The target is a bacterial HEPN domain-containing protein. The antibody Fv considered here meets it across several helices, their adjoining loops and the C-terminal tail. All structures and binding effects described below come from computation, and none has been measured.

Target sequence: MTARKLNWNRWMQDGDQFLKGATPKGVKSILGNTVRYNLLSMSLEGYIMAILDYHHNMPQNHTYSDLIYGLEEVMPIDETLKTRILKYENIQSICSLEKYHRSEPTDEDLVDLFGAIQEISKMAHETCIASI

Starting Fv: VH: QITLKESGPTLVKPTQTLTLTCTFSGFSMSDENVVVSWIRQPPGKALEWLASISNADFKGNNPSLKSRLTVTKDTSKNQVVLTMTNMDPVDTATYYCARPQNTDEPGEDDIIWGQGTLVTVSS VL: DIQMTQSPSSLSTSVGDRVTITCRASQDIFNKLAWYQQKPGKAPKLLIYAASKLYSGVASRFSGSGSGTDFTFTISSLQPEDVATYFCQQYLRVPVTFGQGTKLEIK

The predicted pose of the binder on its target:
Amino acid sequence: MTARKLNWNRWMQDGDQFLKGATPKGVKSILGNTVRYNLLSMSLEGYIMAILDYHHNMPQNHTYSDLIYGLEEVMPIDETLKTRILKYENIQSICSLEKYHRSEPTDEDLVDLFGAIQEISKMAHETCIASI
Amino acid sequence: QITLKESGPTLVKPTQTLTLTCTFSGFSMSDENVVVSWIRQPPGKALEWLASISNADFKGNNPSLKSRLTVTKDTSKNQVVLTMTNMDPVDTATYYCARPQNTDEPGEDDIIWGQGTLVTVSS
Amino acid sequence: DIQMTQSPSSLSTSVGDRVTITCRASQDIFNKLAWYQQKPGKAPKLLIYAASKLYSGVASRFSGSGSGTDFTFTISSLQPEDVATYFCQQYLRVPVTFGQGTKLEIK
């Protein structure tokens, strides 16, 4: 291992920024649920990449599965939280006729995903502020 | 050369609020991936992490003391400030600020501690 | 919170002897463990990180091993300047926690 160019701070800032962008509170959102889902997905990526950058365990791909499996290599993760996150990996696939009726996530889906990402945010903040 | 120095009162009465300032040079809170931490050590006892703050204002506080601790930064003064309320004689300790490294690959000069300041809490 | 239990609490031995100190974590911390040396009146000095990696500028007689919950710190041949208290520390997550220390003395 030779590189010492950490980016965990930037990854964590991205996590926070995208999470804030996905959650217009108390008013009709000017963002559709597809855009909110994409922002939440980028938030999740930011937080997990912060942890993985901190631990030098960078994944080659950034699917929810790749991120979660990379995370499991460096810290424990609750199985219920893992299941909640992975449930949403393919919610917006438009490549299949069976998924055509679910092209946009529901408000309930986004609330659940947001809550799961808040737990990941807590893990990232606890990990990346821990120090030698 | 990175240096950190703790300053503040050395004697505090029970129930008073302690304010300690960490003044540092050789880095800035405007730099990327900077964390400054507060750690204390009661005489003859283990070190105890208190709080940390990053350049991006990410904060962590020891949950056993969470309601008593506030950590803030002043980037223009190269300072990080710890405030601890409701002091008790059990809080007597040497208080350190440090620039630790939060990575598995710390470089030379990445982990620097201040000299520490003894704070005695007594009537 | 992750508790760190260190053994022994004190140790007295001779120059040239091999010294072994152990540290046990209350839960799996992978390899996120550091060892520190602290001399009286001084701030701690990092010796070992990632359980087994020697920090820059640290003498090669110091080493560490272990993963998960059981960790060992070794001084291969004790020198007079090694008289100090030694601590383990986990840094998997906050609150970061320290062992209670091992006071090392020379007979």

Numbering is sequential along each chain and follows no antibody scheme, and residues without a heavy-chain or light-chain label belong to the target. At the outset, the heavy chain covers the helical stretch from Trp8 to Gln13. The light chain meets His55, the patch from Glu73 to Pro76, and the C-terminal region from Glu126 to Ile132. Each step is compared with the parent sequence, meaning the best design up to that point.

The first step changes light-chain arginine 93 to aspartate in CDR-L3, where the arginine rests against Glu126. Predicted affinity is far lower, and the substitution is dropped. The aspartate puts a negative charge beside Glu126, and neighbouring light-chain Val94 loses its backbone hydrogen bond to that residue. Repulsion between the carboxylates probably unsettles this part of the loop.

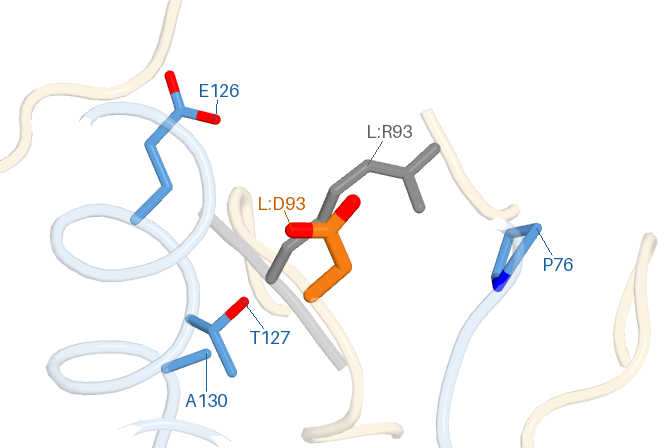
Light-chain arginine 93 to aspartate near Glu126 and Thr127, with the old side chain in gray, the new one in orange and target residues in blue. Here and below, any dashes link polar atoms that lie close in one sampled model; the text counts only contacts that most of the models share.

In the same loop, light-chain tyrosine 91 to alanine removes a ring that lies against Ser131 and Ile132. Computed binding goes down, so the tyrosine stays. The alanine only grazes His55, and light-chain Arg93 loses its contact with Glu126. A methyl group appears too small to support the target's tail as the ring does.

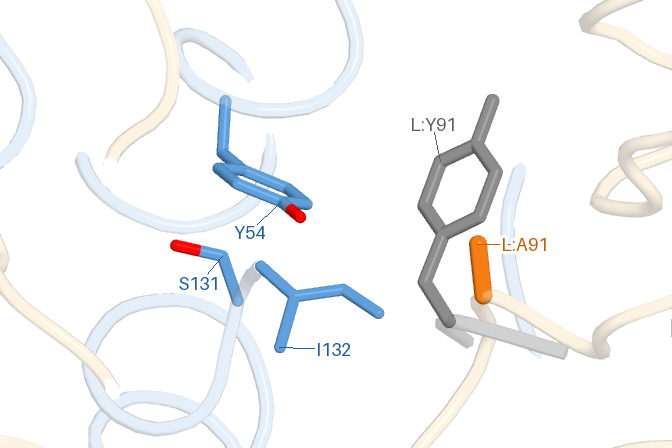
Light-chain tyrosine 91 to alanine, shown with Tyr54, Ser131 and Ile132.

The third step pairs heavy-chain phenylalanine 58 to tyrosine with light-chain phenylalanine 30 to methionine. The former ring, in CDR-H2, touches Met12, Gln13 and His125, while the latter, in CDR-L1, spans Glu73 to Pro76. Predicted affinity is about the same, and the parent sequence stands. The tyrosine adds contact with Ile129 and a hydrogen bond to Asp16, and the methionine covers Val74 to Pro76 but misses Glu73. Both may be adequate replacements, or a gain may offset a loss.

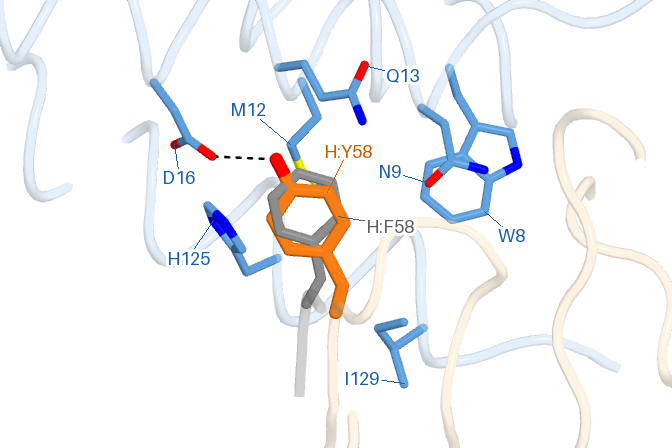
Heavy-chain phenylalanine 58 to tyrosine among Met12, Gln13, Asp16, His125 and Ile129.

Next come light-chain leucine 92 to threonine and light-chain valine 94 to isoleucine. The leucine only brushes the surface around Met75 and Thr127, whereas the valine sits against Glu126, Ile129 and Ala130. Computed binding hardly moves, and neither substitution is kept. The isoleucine reproduces the valine's contacts, including the backbone hydrogen bond, and the threonine remains peripheral, which may explain the level result.

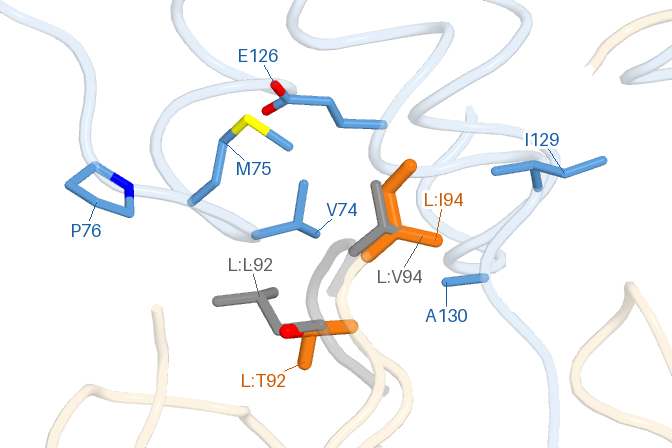
Light-chain valine 94 to isoleucine and leucine 92 to threonine, with Met75, Glu126, Ile129 and Ala130.

Heavy-chain glutamate 108 to aspartate shortens a CDR-H3 side chain that has no lasting contact with the target. Predicted affinity is essentially unchanged, and the glutamate remains. The aspartate scarcely reaches Met1, so the substitution seems to preserve a charge at a site that contributes little directly.

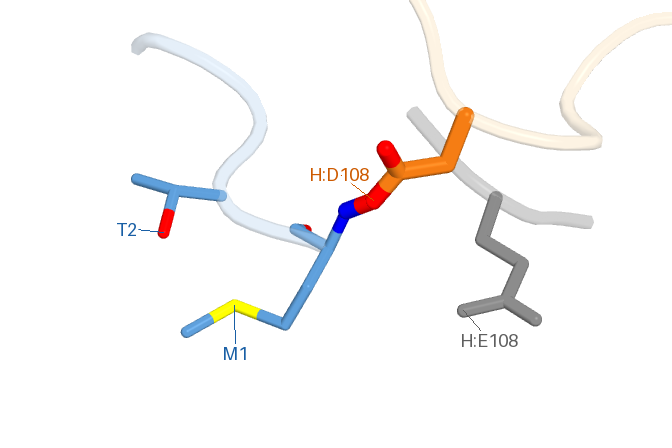
Heavy-chain glutamate 108 to aspartate near Met1 and Thr2.

The sixth step combines heavy-chain valine 35 to isoleucine, in CDR-H1, with heavy-chain asparagine 102 to lysine, in CDR-H3. The valine touches Trp8, and the asparagine skims Tyr54. Computed binding goes up, and both substitutions enter the parent sequence. The isoleucine bridges Trp8 and Ile129, and heavy-chain Phe58 also comes against Trp8, while the lysine makes only glancing contact. Fuller hydrophobic packing is a plausible cause, although the two substitutions are not tested apart.

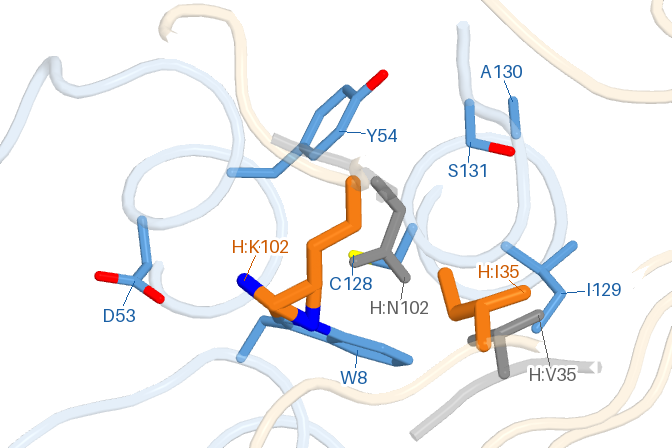
Heavy-chain asparagine 102 to lysine and valine 35 to isoleucine, with Trp8, Tyr54 and Ile129.

Three substitutions follow together: heavy-chain asparagine 33 to histidine, light-chain phenylalanine 30 to tyrosine and light-chain alanine 34 to valine. In the parent sequence, the asparagine hydrogen-bonds to Trp8, the phenylalanine covers Glu73 to Pro76, and the alanine just reaches Ile132. Predicted affinity is lower, and all three are set aside. The histidine lies against Leu6, Trp8 and Asn9 and the valine against Ile132, but the tyrosine retains only Val74 of its patch. That loss may outweigh the new contacts, though this step alone cannot assign the cause.

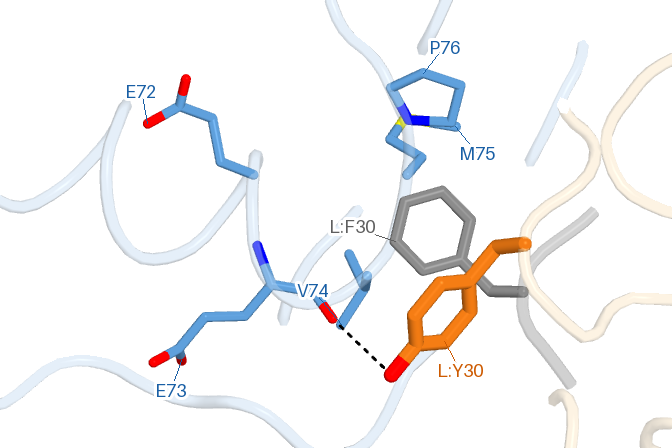
Light-chain phenylalanine 30 to tyrosine in the triple variant, beside Glu72 to Pro76.

The eighth step makes light-chain phenylalanine 30 to tyrosine on its own, adding a hydroxyl to the ring over Glu73 to Pro76. Computed binding goes down, and phenylalanine is retained. Here the tyrosine hydrogen-bonds to the Met75 backbone and touches Met75 and Pro76, but leaves Glu73 and Val74. In both variants, accommodating the hydroxyl seems to cost the ring part of its seat on a largely nonpolar surface.

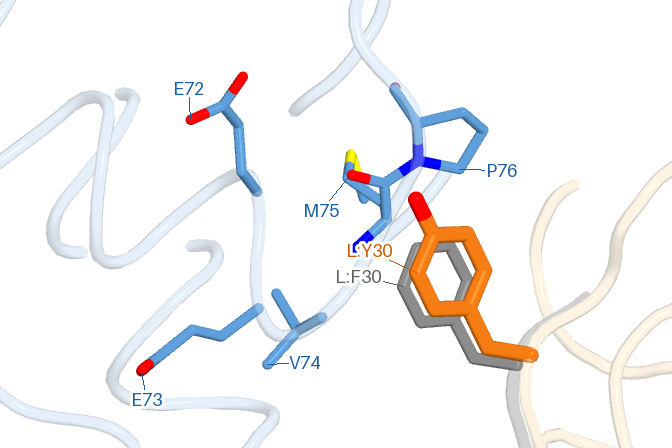
Light-chain phenylalanine 30 to tyrosine as a single substitution, beside Glu72 to Pro76.

Heavy-chain asparagine 55 to aspartate is then paired with heavy-chain lysine 102 to histidine. The asparagine, in CDR-H2, hydrogen-bonds to Asn9, and the lysine grazes Trp8 and Tyr54. There is no appreciable change in predicted affinity, so the parent sequence holds. The aspartate keeps the bond to Asn9, and the histidine settles against Leu6, Trp8 and Tyr54. The contacts do not explain why this added packing brings no gain.

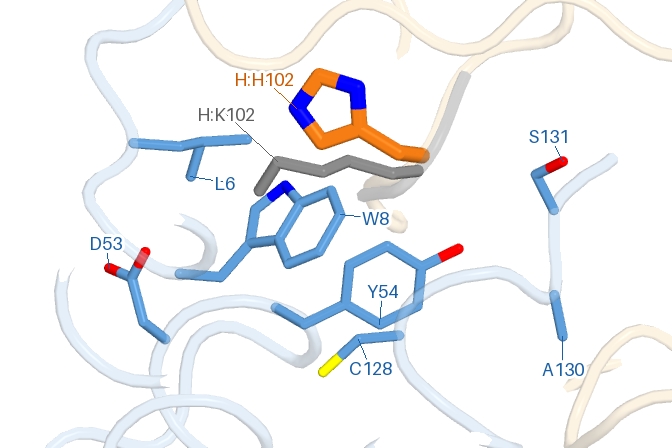
Heavy-chain lysine 102 to histidine, shown with Leu6, Trp8 and Tyr54.

The tenth step is heavy-chain glutamine 101 to alanine, at a CDR-H3 position in marginal contact with Ser131 and Ile132. Predicted affinity is higher, and the alanine is carried forward. Its backbone hydrogen-bonds to both tail residues, and the backbone of heavy-chain Lys102 gains a bond to Trp8. Removing a long, poorly engaged side chain probably lets the loop's main chain approach the target.

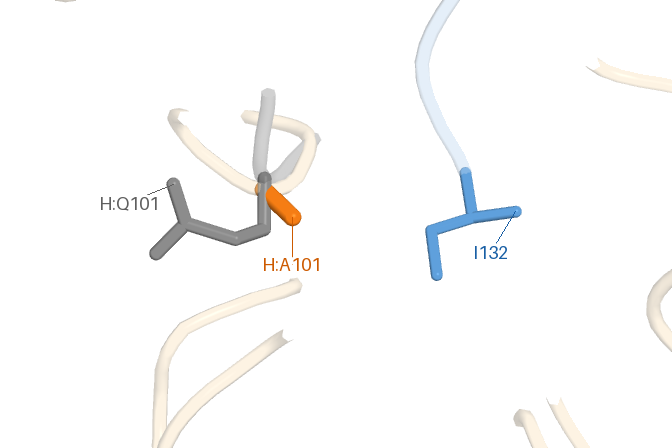
Heavy-chain glutamine 101 to alanine beside Ile132.

The next step joins heavy-chain serine 52 to threonine, heavy-chain alanine 56 to leucine and light-chain valine 94 to leucine. In CDR-H2, the serine scarcely meets Ile129 and the alanine skims Asn9 and Gln13. The valine touches Glu126, Ile129 and Ala130. Computed binding goes up, and all three join the parent sequence. The threonine presses on Ile129, and heavy-chain Leu56 lies along Asn9, Met12 and Gln13. Light-chain Leu94 keeps the valine's packing partners but loses the backbone bond to Glu126. The larger side chains may fill gaps against the helices, though their separate shares are unknown.

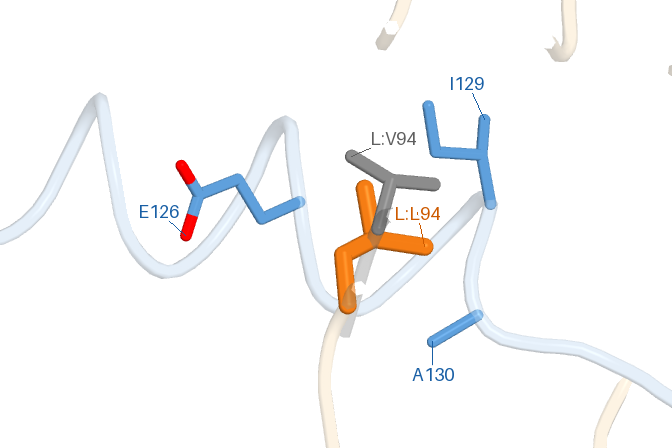
Light-chain valine 94 to leucine, with Glu126, Ile129 and Ala130.

Within CDR-H3, heavy-chain aspartate 104 to threonine accompanies heavy-chain isoleucine 111 to histidine. The aspartate pairs its backbone with that of Tyr54 and hydrogen-bonds to His55, and the isoleucine rests on Ile132. Predicted affinity is much lower, and the pair is discarded. The threonine adds a bond to the Tyr54 backbone but lacks the one to His55, while the histidine touches Ile132 and bonds to its backbone. Losing the carboxylate at His55, placing a polar ring beside a hydrophobic side chain, or both could be responsible.

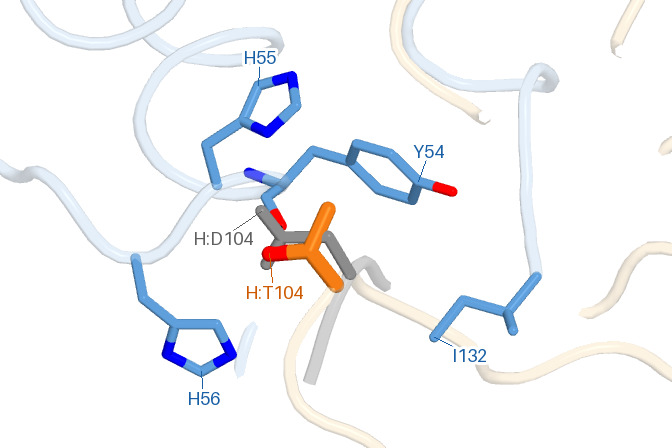
Heavy-chain aspartate 104 to threonine near Tyr54, His55 and His56.

The thirteenth step comprises heavy-chain isoleucine 35 to valine, heavy-chain isoleucine 111 to alanine and light-chain leucine 94 to proline. The first of these residues bridges Trp8 and Ile129, the second touches Ile132, and the third meets Glu126, Ile129 and Ala130. Computed binding stays roughly level, and the parent sequence is kept. The valine and alanine make only faint contact, and the proline gives up Ala130. Why this thinner packing is tolerated is not evident from the contacts.

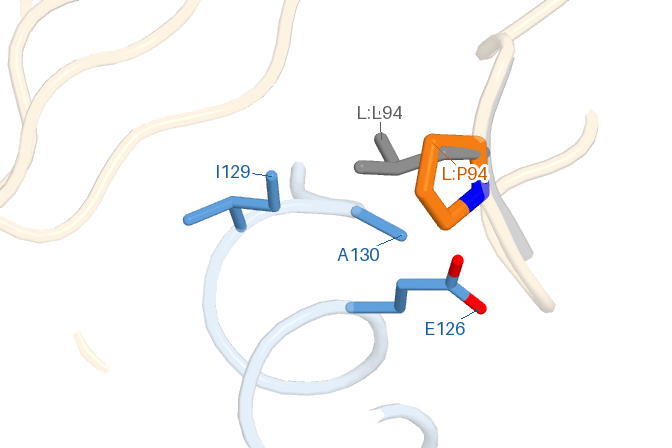
Light-chain leucine 94 to proline, with Glu126, Ile129 and Ala130.

Heavy-chain asparagine 33 to serine is next combined with heavy-chain phenylalanine 58 to tyrosine. The asparagine lies along Asn7 to Asn9 and hydrogen-bonds to Asn9, while the phenylalanine contacts Trp8, Met12, His125 and Ile129. Predicted affinity is lower, and neither substitution is adopted. The serine keeps only the Trp8 contact and the bond from its own backbone to Asn9. The tyrosine bonds to Asp16 again but leaves Trp8 and Ile129. Its earlier appearance in a neutral variant casts suspicion on the serine, although the surrounding sequence has since changed.

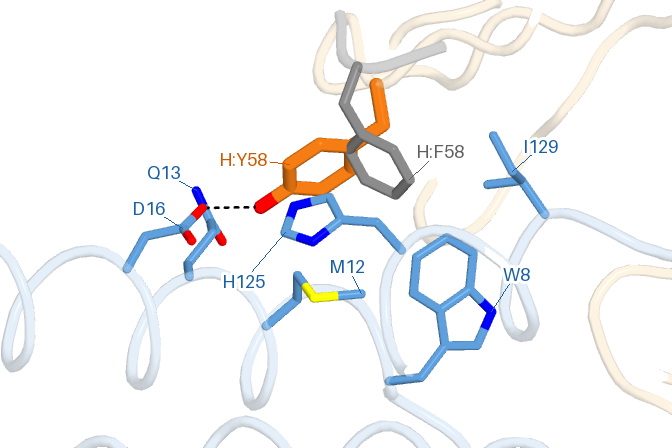
Heavy-chain phenylalanine 58 to tyrosine among Trp8, Met12, Asp16, His125 and Ile129.

The fifteenth step couples heavy-chain aspartate 31 to tyrosine with light-chain phenylalanine 30 to asparagine. The aspartate, in CDR-H1, brushes Asn9, and the phenylalanine spans Glu73 to Pro76. Computed binding goes down sharply, leaving the parent sequence in place. Neither new residue holds a stable contact, and heavy-chain Glu32 loses its hydrogen bond to Asn7 and its salt bridge with Arg10. Both the uncovered patch and the disturbed CDR-H1 contacts may contribute.

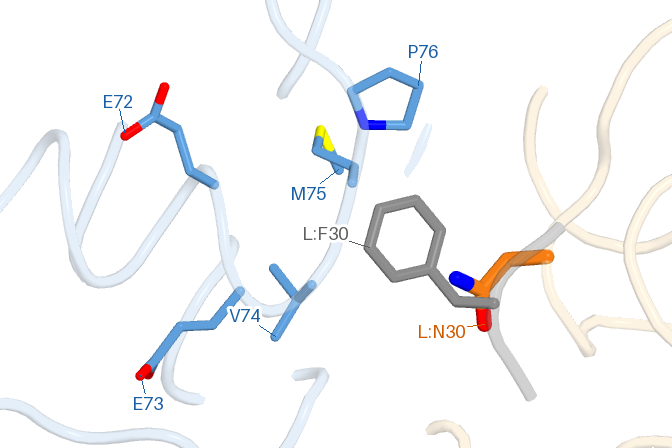
Light-chain phenylalanine 30 to asparagine, beside Glu72 to Pro76.

The best design overall is the one from the eleventh step, with a confidently modelled interface and far higher predicted affinity than the starting Fv. It differs from the start by heavy-chain Ile35, Thr52, Leu56, Ala101 and Lys102, and by light-chain Leu94.

Final Fv: VH: QITLKESGPTLVKPTQTLTLTCTFSGFSMSDENVIVSWIRQPPGKALEWLATISNLDFKGNNPSLKSRLTVTKDTSKNQVVLTMTNMDPVDTATYYCARPAKTDEPGEDDIIWGQGTLVTVSS VL: DIQMTQSPSSLSTSVGDRVTITCRASQDIFNKLAWYQQKPGKAPKLLIYAASKLYSGVASRFSGSGSGTDFTFTISSLQPEDVATYFCQQYLRLPVTFGQGTKLEIK

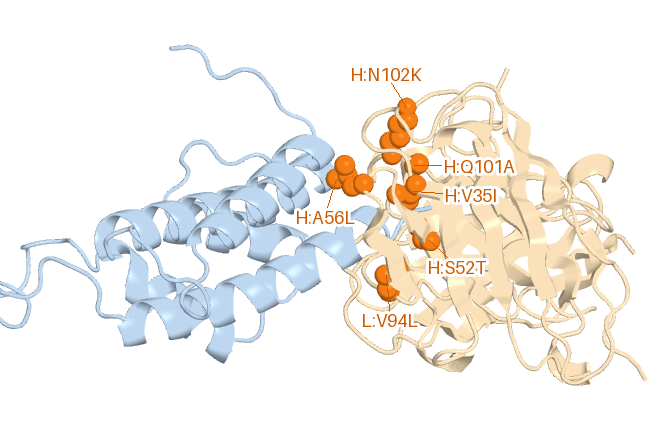
The whole final complex, with the target in pale blue, the Fv in pale orange and the side chains that differ from the start as orange spheres.

Against this target, the predictions favor largely nonpolar packing on the surface formed by Trp8, Met12 and Ile129. Heavy-chain Ile35, Thr52, Leu56 and Phe58 supply it together with light-chain position 94, where several nonpolar residues appear acceptable. At the target's tail, they favor a small side chain at heavy-chain position 101, leaving the backbone free to bond to Ser131 and Ile132, and the ring of light-chain Tyr91 alongside. The Glu73 to Pro76 patch calls for a large hydrophobic residue at light-chain position 30, either phenylalanine or possibly methionine. The polar contacts of the favored design join heavy-chain Glu32 to Arg10, heavy-chain Asn33 and Asn55 to the target's Asn9, and heavy-chain Asp104 to His55.

The predictions argue against a negative charge at light-chain position 93, truncation of light-chain Tyr91 and a hydroxyl on light-chain Phe30. Less certainly, because each appears only in combination, they also disfavor asparagine at light-chain position 30, tyrosine at heavy-chain position 31, histidine at heavy-chain position 111, and replacement of heavy-chain Asn33 or Asp104. A new hydrogen bond from a tyrosine hydroxyl is not expected to repay the packing that its ring gives up.